The target is interleukin-1 receptor type 2-like, from Euacanthomorphacea.

Target sequence: MKLTRVFTALGSFCFLLSPASTGSQEESPEIIGPDRIQLKARPGKRLVLHCKAYPKCEDDQTLIYWLVNGSFPEDTFTNGRVAETKESTSEGGTILQRSLVLKNVTSEDLRSTFICVVTNPVGIAQKHITLKATIRKRLTERHCSNKV

Starting minibinder: MRGLIAWFYKVYREAIRLLRERQRAGDNPEMLEAIEEEIKRIMKRFRELVSMWRNGEGPEEDIKAQVRKGIMKLSYLIIILQQ

Predicted structure:
């Protein structure tokens, strides 16, 4: 890191020597909103998790993606129950966003951590989401008045 | 493509630096061994991708996408190593 190797720091070094940088300081990306949140979720229902970030770097050098318990959604949920949306930009390219869609919330999702990661050549930002069940169990009442 | 290769190496070097710090501290050696093996797999795939790009094998955009995936994997390993 700042332990100076003879030289290395290299890619960063080249980056620091770029003579034409004009007023844009390249910085670690910034995720909009709090770093850690707990969302209420109804078991069995669809839920969309959002992640928006300022890339703070030149175009095309920022990645935004989701992990579920440290794994990529496409690797764990091959049936597509949990999947990312396409990356998109808003406000003239100044905000990058990508959502994660849970087609139906499971009990395992309630025990999972969903992480949005945004990275550019300068740094890494992360947002952690956990879920808390919103329970509407009236089995006794609904059981008796089953509407059939 | 050259910018993406440079970015990959930057992230790779940082991951290795953090791994060595944690190994020197002696914390959680089984986890660190697993991380080291994953970094080796990521680097092996990266070398294959660079070779494909240099040889014109396959669409460049597909190769770029896979290099970006390697950067994503390394970035997450950095997050783990910083915990």
């Amino acid at each position: 890191m700042k332990l100076t190797r003879v030289f290395t720091a290299l890619g960063s070094f080249c980056f620091l020597l770029s003579p034409a940088s004009t007023g844009s300081q390249e910085e670690s990306p910034e995720i909009i909103g709090p770093d850690r949140i707990q969302l209420k979720a109804r078991p069995g229902k669809r839920l969309v998790l959002h992640c928006k970030a300022y890339p703070k770097c030149e175009d095309d050098q920022t990645l935004i993606y989701w992990l579920v318990n440290g794994s990529f959604p496409e690797d764990t949920f091959t049936n597509g129950r949990v999947a990312e949306t396409k990356e998109s930009t808003s406000e003239g390219g100044t905000i990058l966003q990508r959502s994660l869609v849970l087609k139906n919330v499971t009990s395992e999702d309630l025990r999972s951590t969903f992480i949005c990661v945004v990275t550019n050549p300068v740094g890494i930002a992360q947002k952690h989401i956990t879920l808390k069940a919103t329970i509407r169990k009236r089995l006794t009442e609904r059981h008796c008045s089953n509407k059939v | 493509m050259r910018g993406l290769i440079a970015w990959f190496y930057k992230v790779y070097r940082e991951a290795i630096r953090l791994l060595r710090e944690r190994q020197r501290a002696g914390d959680n050696p089984e986890m660190l061994e697993a991380i080291e093996e994953e970094i080796k797999r990521i680097m092996k795939r990266f070398r294959e991708l660079v070779s494909m790009w240099r040889n014109g094998e396959g669409p460049e955009e597909d190769i770029k996408a896979q290099v970006r995936k390697g950067i994503m994997k390394l970035s997450y390993l950095i997050i783990i190593l910083q915990q």

All structures and binding outcomes here are computed predictions, with no experiment behind them.

Q: Is W7S+M72L expected to enhance or reduce affinity?

A: It is expected to reduce it sharply from the starting baseline, and no reliable bound structure emerges. In the baseline, Trp7 on binder helix 1 lies against target Gln61, Thr62, Leu63, Thr119, Asn120 and Pro121, while Met72 on helix 3 meets target Leu63, Tyr65 and Phe72. Serine cannot cover what tryptophan does, but either substitution could be responsible.

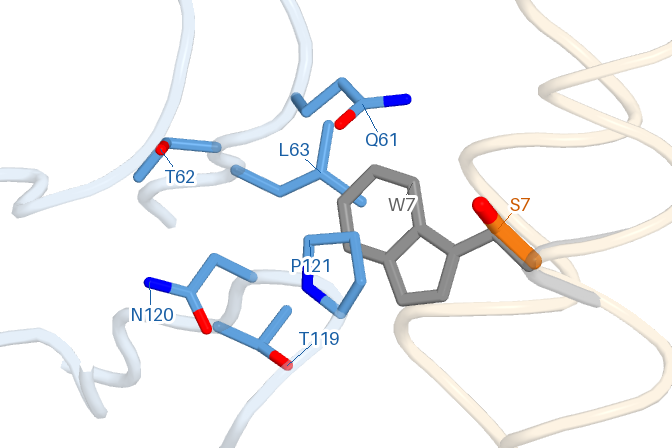
W7S overlaid on the baseline pose near target Leu63, Thr119 and Pro121, with the old side chain gray, the new orange and the target blue. Only one of the repeated predictions is pictured each time, with dashes for its possible hydrogen bonds; the text counts only contacts that most of the models share.

Q: Is I79M predicted to improve on the baseline?

A: No, it is a large step backward. Ile79, on binder helix 3, rests on target strand residues Val117, Ile124 and Gln126. With methionine, no dependable pose is found, perhaps because a flexible, unbranched chain fits this patch poorly.

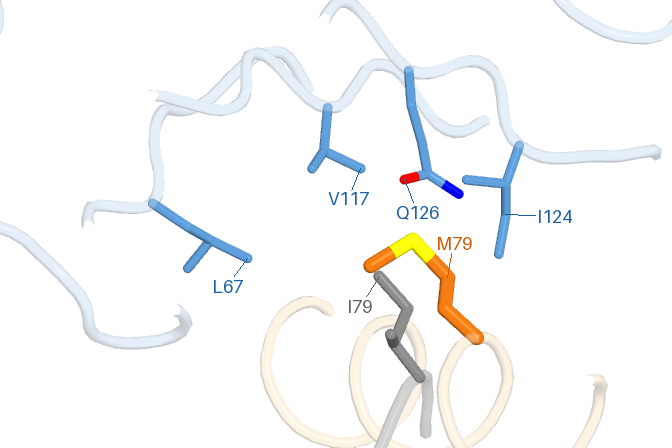
I79M beside target Val117, Ile124 and Gln126.

Q: Would K10T+S75D be a predicted gain or loss for binding?

A: A heavy loss, with the binder's placement uncertain. In the baseline, Lys10 on helix 1 hydrogen-bonds to the backbone of target Pro121, and Ser75 on helix 3 sits against target Thr119 and Ile124. Threonine may be too short for that bond, and aspartate may be costly to bury; this candidate cannot separate the two.

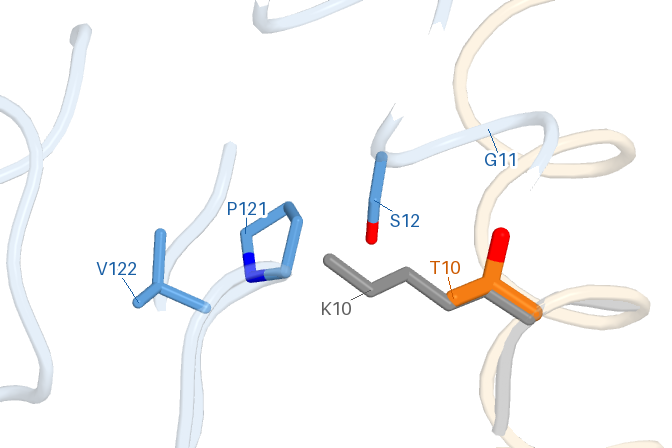
K10T overlaid on the baseline pose near target Pro121 and Val122.

Q: What is the modelled binding consequence of K69F+I79L?

A: Greatly reduced binding, with no trustworthy pose. Lys69, on binder helix 3, lies against target Phe72 and forms a salt bridge with Glu74, which phenylalanine cannot do. Leucine also reshapes binder position 79, so the blame remains unassigned.

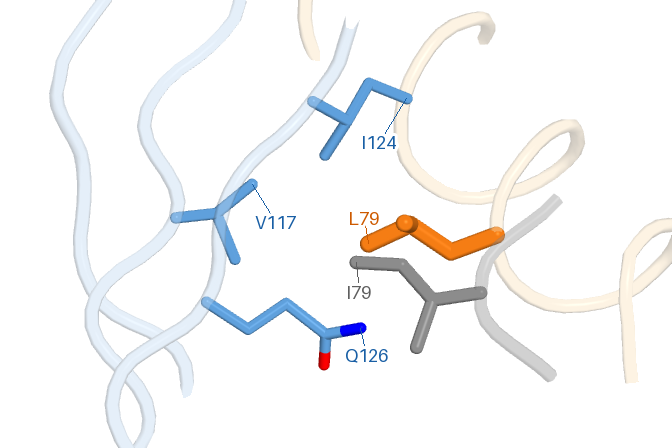
I79L beside target Val117, Ile124 and Gln126.

Q: After K10P, is the binder predicted to bind more or less avidly?

A: Far less avidly, it seems, and it finds no convincing position. Proline cannot supply Lys10's hydrogen bond to target Pro121. It may also distort helix 1, which carries the binder's Trp7.

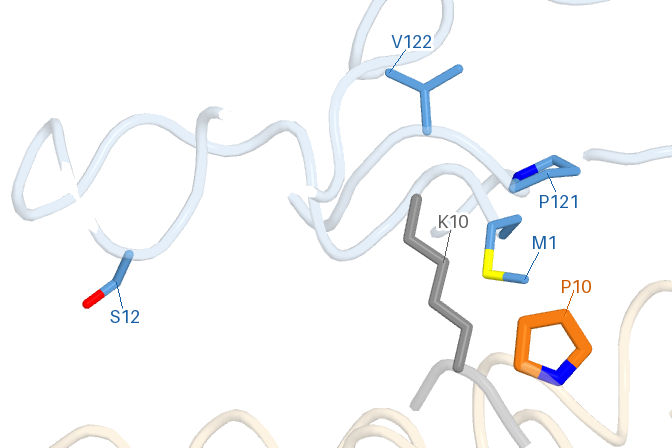
K10P near target Pro121 and Val122.

Q: Is R17Y+I79L expected to enhance or reduce affinity?

A: It is expected to do neither, so the baseline stays. Arg17 on binder helix 1 only grazes target Arg5, and tyrosine makes no lasting contact. In a shifted pose, Leu79 keeps target Ile124 and Gln126 but loses Val117. Leucine is thus tolerable in this pairing, which casts suspicion on K69F in the earlier one without settling the matter.

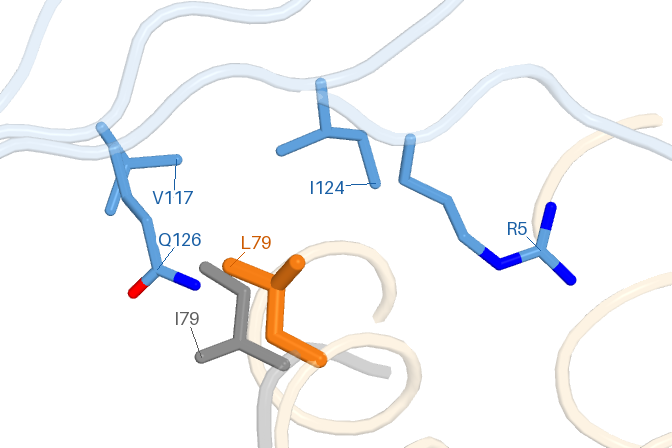
I79L with target Val117, Ile124 and Gln126.

Q: Is K10E+K73R predicted to improve on the baseline?

A: No, it falls far behind and yields no credible complex. Glutamate cannot donate Lys10's hydrogen bond to the backbone of target Pro121. Arginine keeps the charge of helix 3's Lys73, which leans on target Phe72, but has a broader tip. Either could matter.

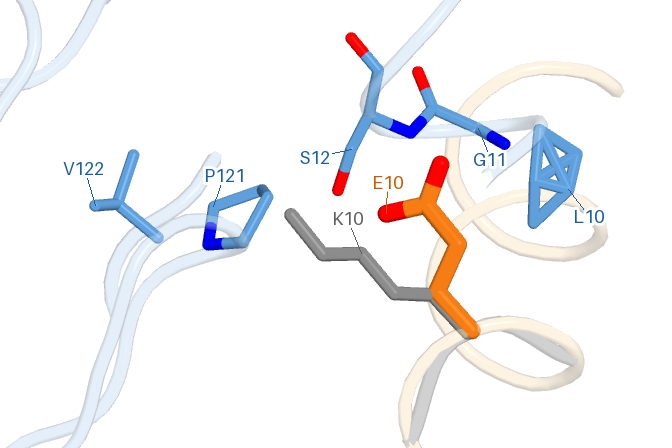
K10E overlaid on the baseline pose near target Pro121 and Val122.

Q: Would I71V be a predicted gain or loss for binding?

A: A loss. On binder helix 3, both Ile71 and Val71 touch target Leu63, though the pose moves. Valine is one carbon smaller and probably covers that leucine less fully.

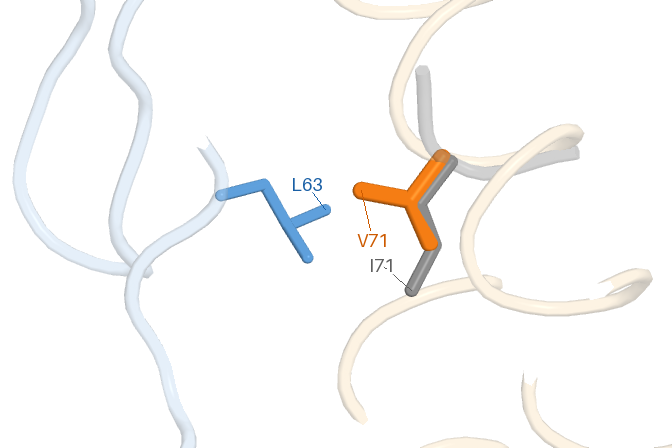
I71V against target Leu63.

Q: What is the modelled binding consequence of M72W?

A: Severely reduced binding, without a reliable pose. The binder's Met72 fits against target Leu63, Tyr65 and Phe72, and has a hydrogen bond to Tyr65 involving the backbone. A broad, rigid indole may be too bulky for this space.

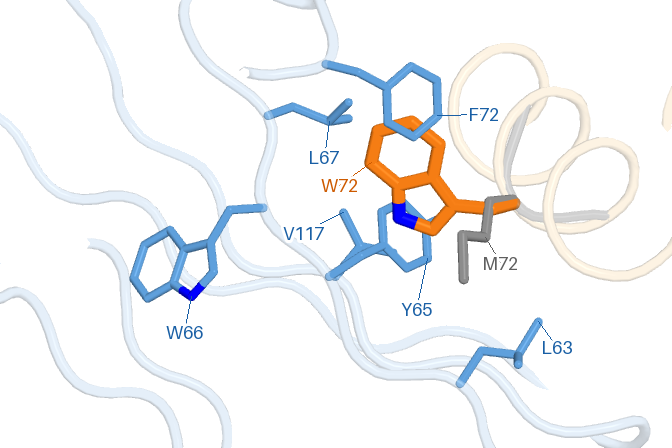
M72W overlaid on the baseline pose among target Leu63, Tyr65 and Phe72.

Q: After R17I+I79H, is the binder predicted to bind more or less avidly?

A: Much less avidly, it seems, with its placement unresolved. The binder's Arg17 hardly meets the target, whereas histidine at 79 would bring a polar ring to the nonpolar target Val117 and Ile124. That makes I79H the likelier cause, though it is not tested alone.

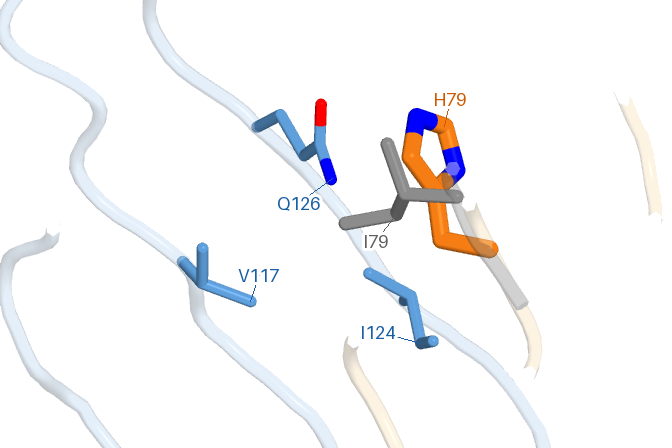
I79H beside target Val117, Ile124 and Gln126.

Q: Is M72K expected to enhance or reduce affinity?

A: It is expected to enhance it, and this candidate becomes the baseline. The binder's Lys72 gives up methionine's contact with target Leu63 and its hydrogen bond to Tyr65, but still lies along Tyr65 and Phe72 and gains a salt bridge to Glu74. A slender carbon chain with a charged tip plausibly suits aromatic rings bordered by an acid.

The pose shifts too. Binder Ser75 and Tyr76 gain hydrogen bonds to target Tyr65, and Tyr76 gains another to the Gly70 backbone. Binder Lys69 releases target Phe72 and Glu74, and Ser75 leaves Ile124. The salt bridge has therefore changed hands, and the benefit may lie in the whole rearrangement.

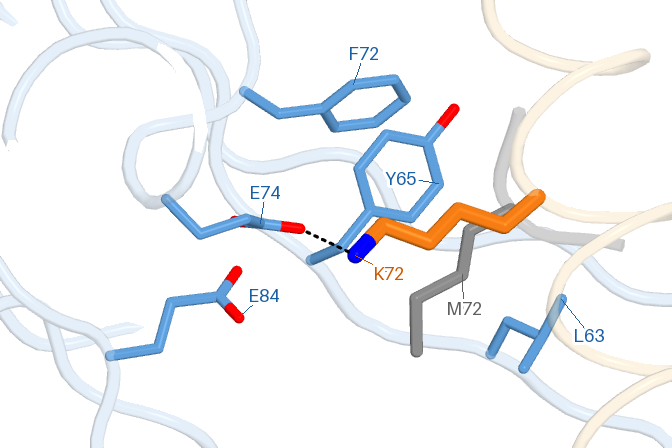
M72K with target Tyr65, Phe72 and Glu74.

Q: Is K10W predicted to improve on the baseline?

A: No, it is a step backward. The binder's Lys10 both rests on target Pro121 and hydrogen-bonds to its backbone. Trp10 merely brushes that proline as the pose moves, apparently giving up a polar contact for little in return.

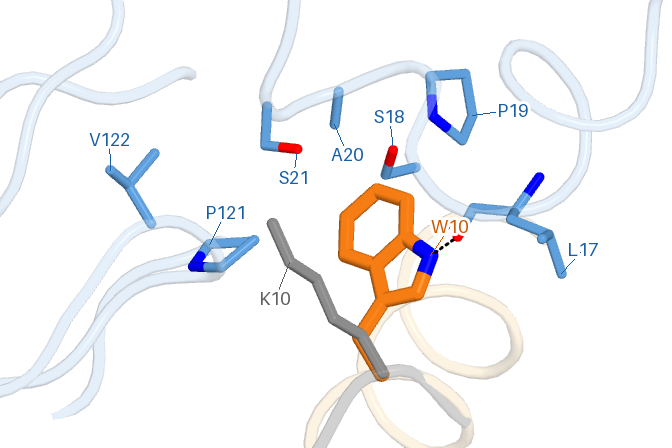
K10W near target Pro121 and Val122.

Q: Would Y9A be a predicted gain or loss for binding?

A: A loss. Neither Tyr9 nor Ala9, on binder helix 1, touches the target consistently, so the contacts offer no explanation. The tyrosine might support the binder's own fold.

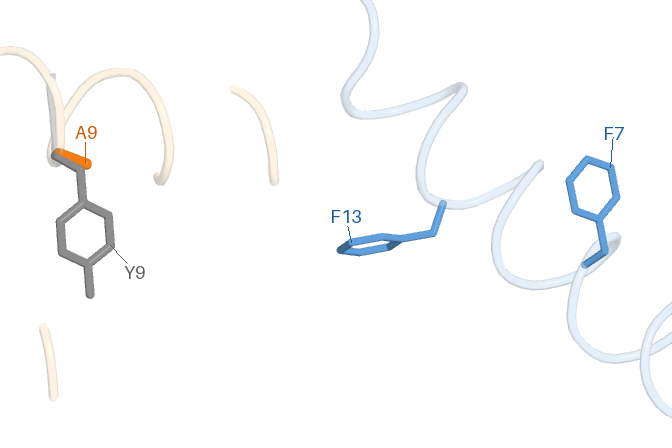
Y9A with target Phe7 and Phe13.

Q: What is the modelled binding consequence of I71L+K72I?

A: Reduced binding, with a shifted pose. The binder's Leu71 still meets target Leu63. Ile72 keeps target Tyr65 and Phe72 and adds Leu63, but cannot form the salt bridge to Glu74. That missing charge is a plausible cause, although the new shape at 71 may contribute.

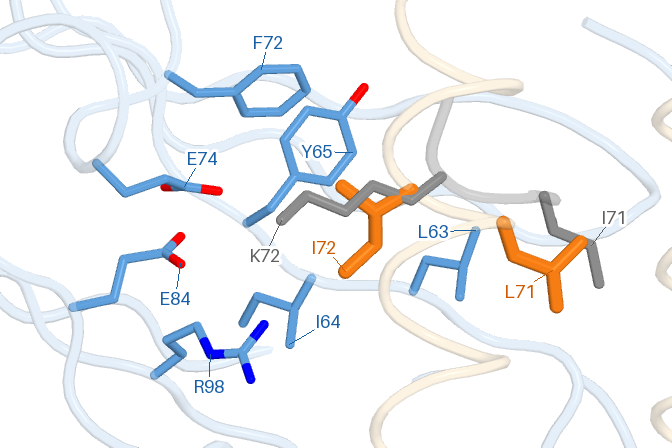
K72I and I71L near target Leu63, Tyr65, Phe72 and Glu74.

Q: After I79A, is the binder predicted to bind more or less avidly?

A: Far less avidly, it seems, and no dependable pose remains. Alanine is probably too small to cover target Val117, Ile124 and Gln126 as the binder's Ile79 does. Together with the methionine and leucine candidates, this suggests a need for a sizeable, branched, nonpolar side chain.

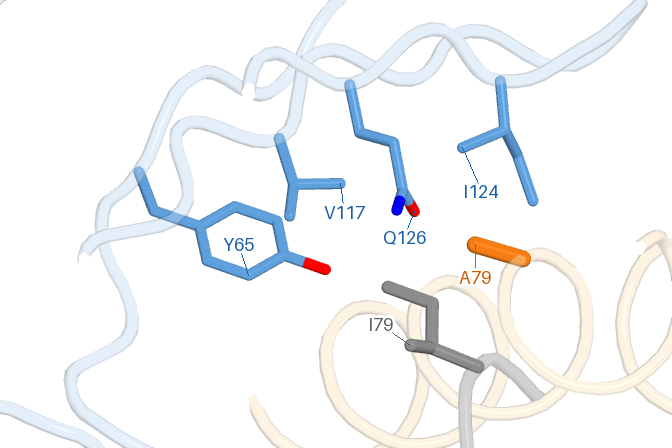
I79A beside target Val117, Ile124 and Gln126.

Q: Is K10W+Y76R expected to enhance or reduce affinity?

A: It is expected to enhance it, and both substitutions enter the baseline. The binder's Trp10 trades lysine's contacts with target Pro121 for packing on Val122 and Gly123. On helix 3, Arg76 no longer packs on target Gly70 as tyrosine does, but keeps the hydrogen bonds to Tyr65 and the Gly70 backbone and still lies against Leu67 and Phe72. Binder Lys72 gains a backbone-mediated hydrogen bond to target Tyr65.

Arginine's long chain and hydrogen-bonding tip seem suited to this mixed surface. Since K10W alone sets the same baseline back, adding Y76R makes the difference. Whether arginine works by itself or cooperates with tryptophan is untested.

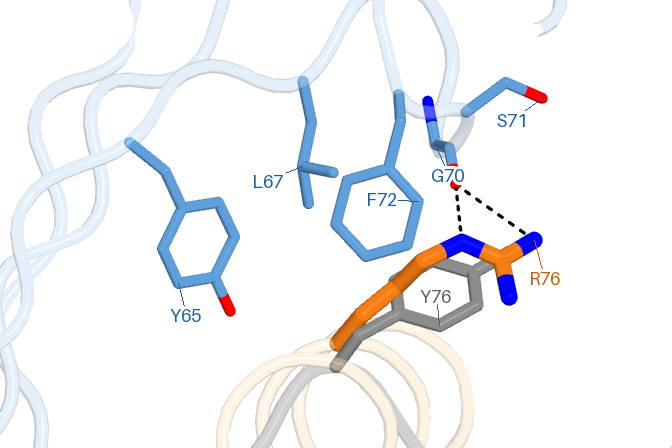
Y76R with target Tyr65, Leu67, Gly70 and Phe72.

Q: Is L4A predicted to improve on the baseline?

A: No, it is roughly equal, and is not kept. Leu4 on binder helix 1 only skims target Gln61, and alanine has no persistent contact. A salt bridge appears between binder Lys64 and target Asp60, without evident net benefit.

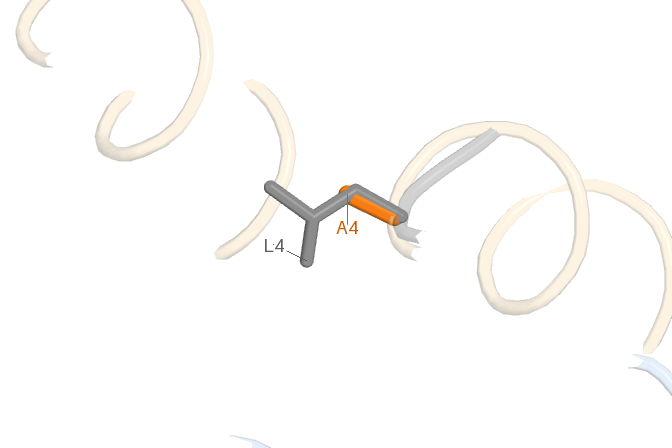
L4A with the baseline binder overlaid on the new pose, and no target residue near enough to draw.

The best design overall carries K10W+M72K+Y76R, has a confidently modelled interface, and is predicted to bind far better than the start.

Final sequence: MRGLIAWFYWVYREAIRLLRERQRAGDNPEMLEAIEEEIKRIMKRFRELVSMWRNGEGPEEDIKAQVRKGIKKLSRLIIILQQ

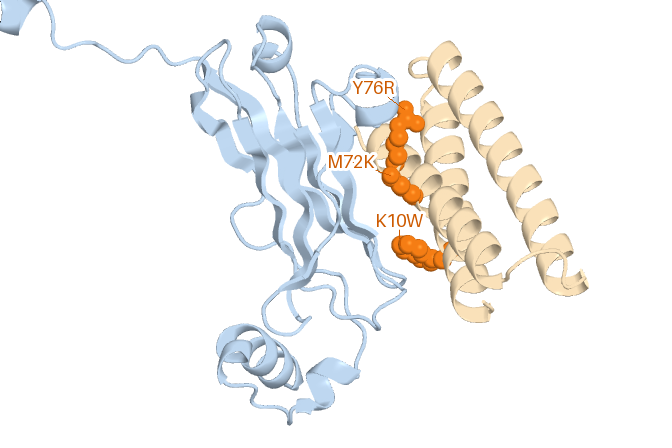
The final complex, with the target pale blue, the binder pale orange and the substituted side chains as orange spheres.

What, then, does this target want? The predictions favor branched nonpolar side chains on its strands, with binder Ile71 on target Leu63 and Ile79 on Val117, Ile124 and Gln126. Around target Tyr65 and Phe72 they favor long, positively charged ones: binder Lys72 reaching Glu74, and Arg76 reaching the Gly70 backbone. On helix 1, Trp7 covers the surface from target Leu63 to Pro121, while Trp10 is favored only alongside Arg76.

Other binder residues support the final model, though their individual worth is untested. Arg68 hydrogen-bonds to the backbone of target Asp60 and Thr62, Ser75 bonds to Tyr65, Lys73 rests on Phe72, and Ile78 on Ile124.

The predictions argue against proline at binder position 10, tryptophan at 72, valine at 71, and alanine or methionine at 79. They also favor keeping Tyr9, even though it makes no sustained contact with the target.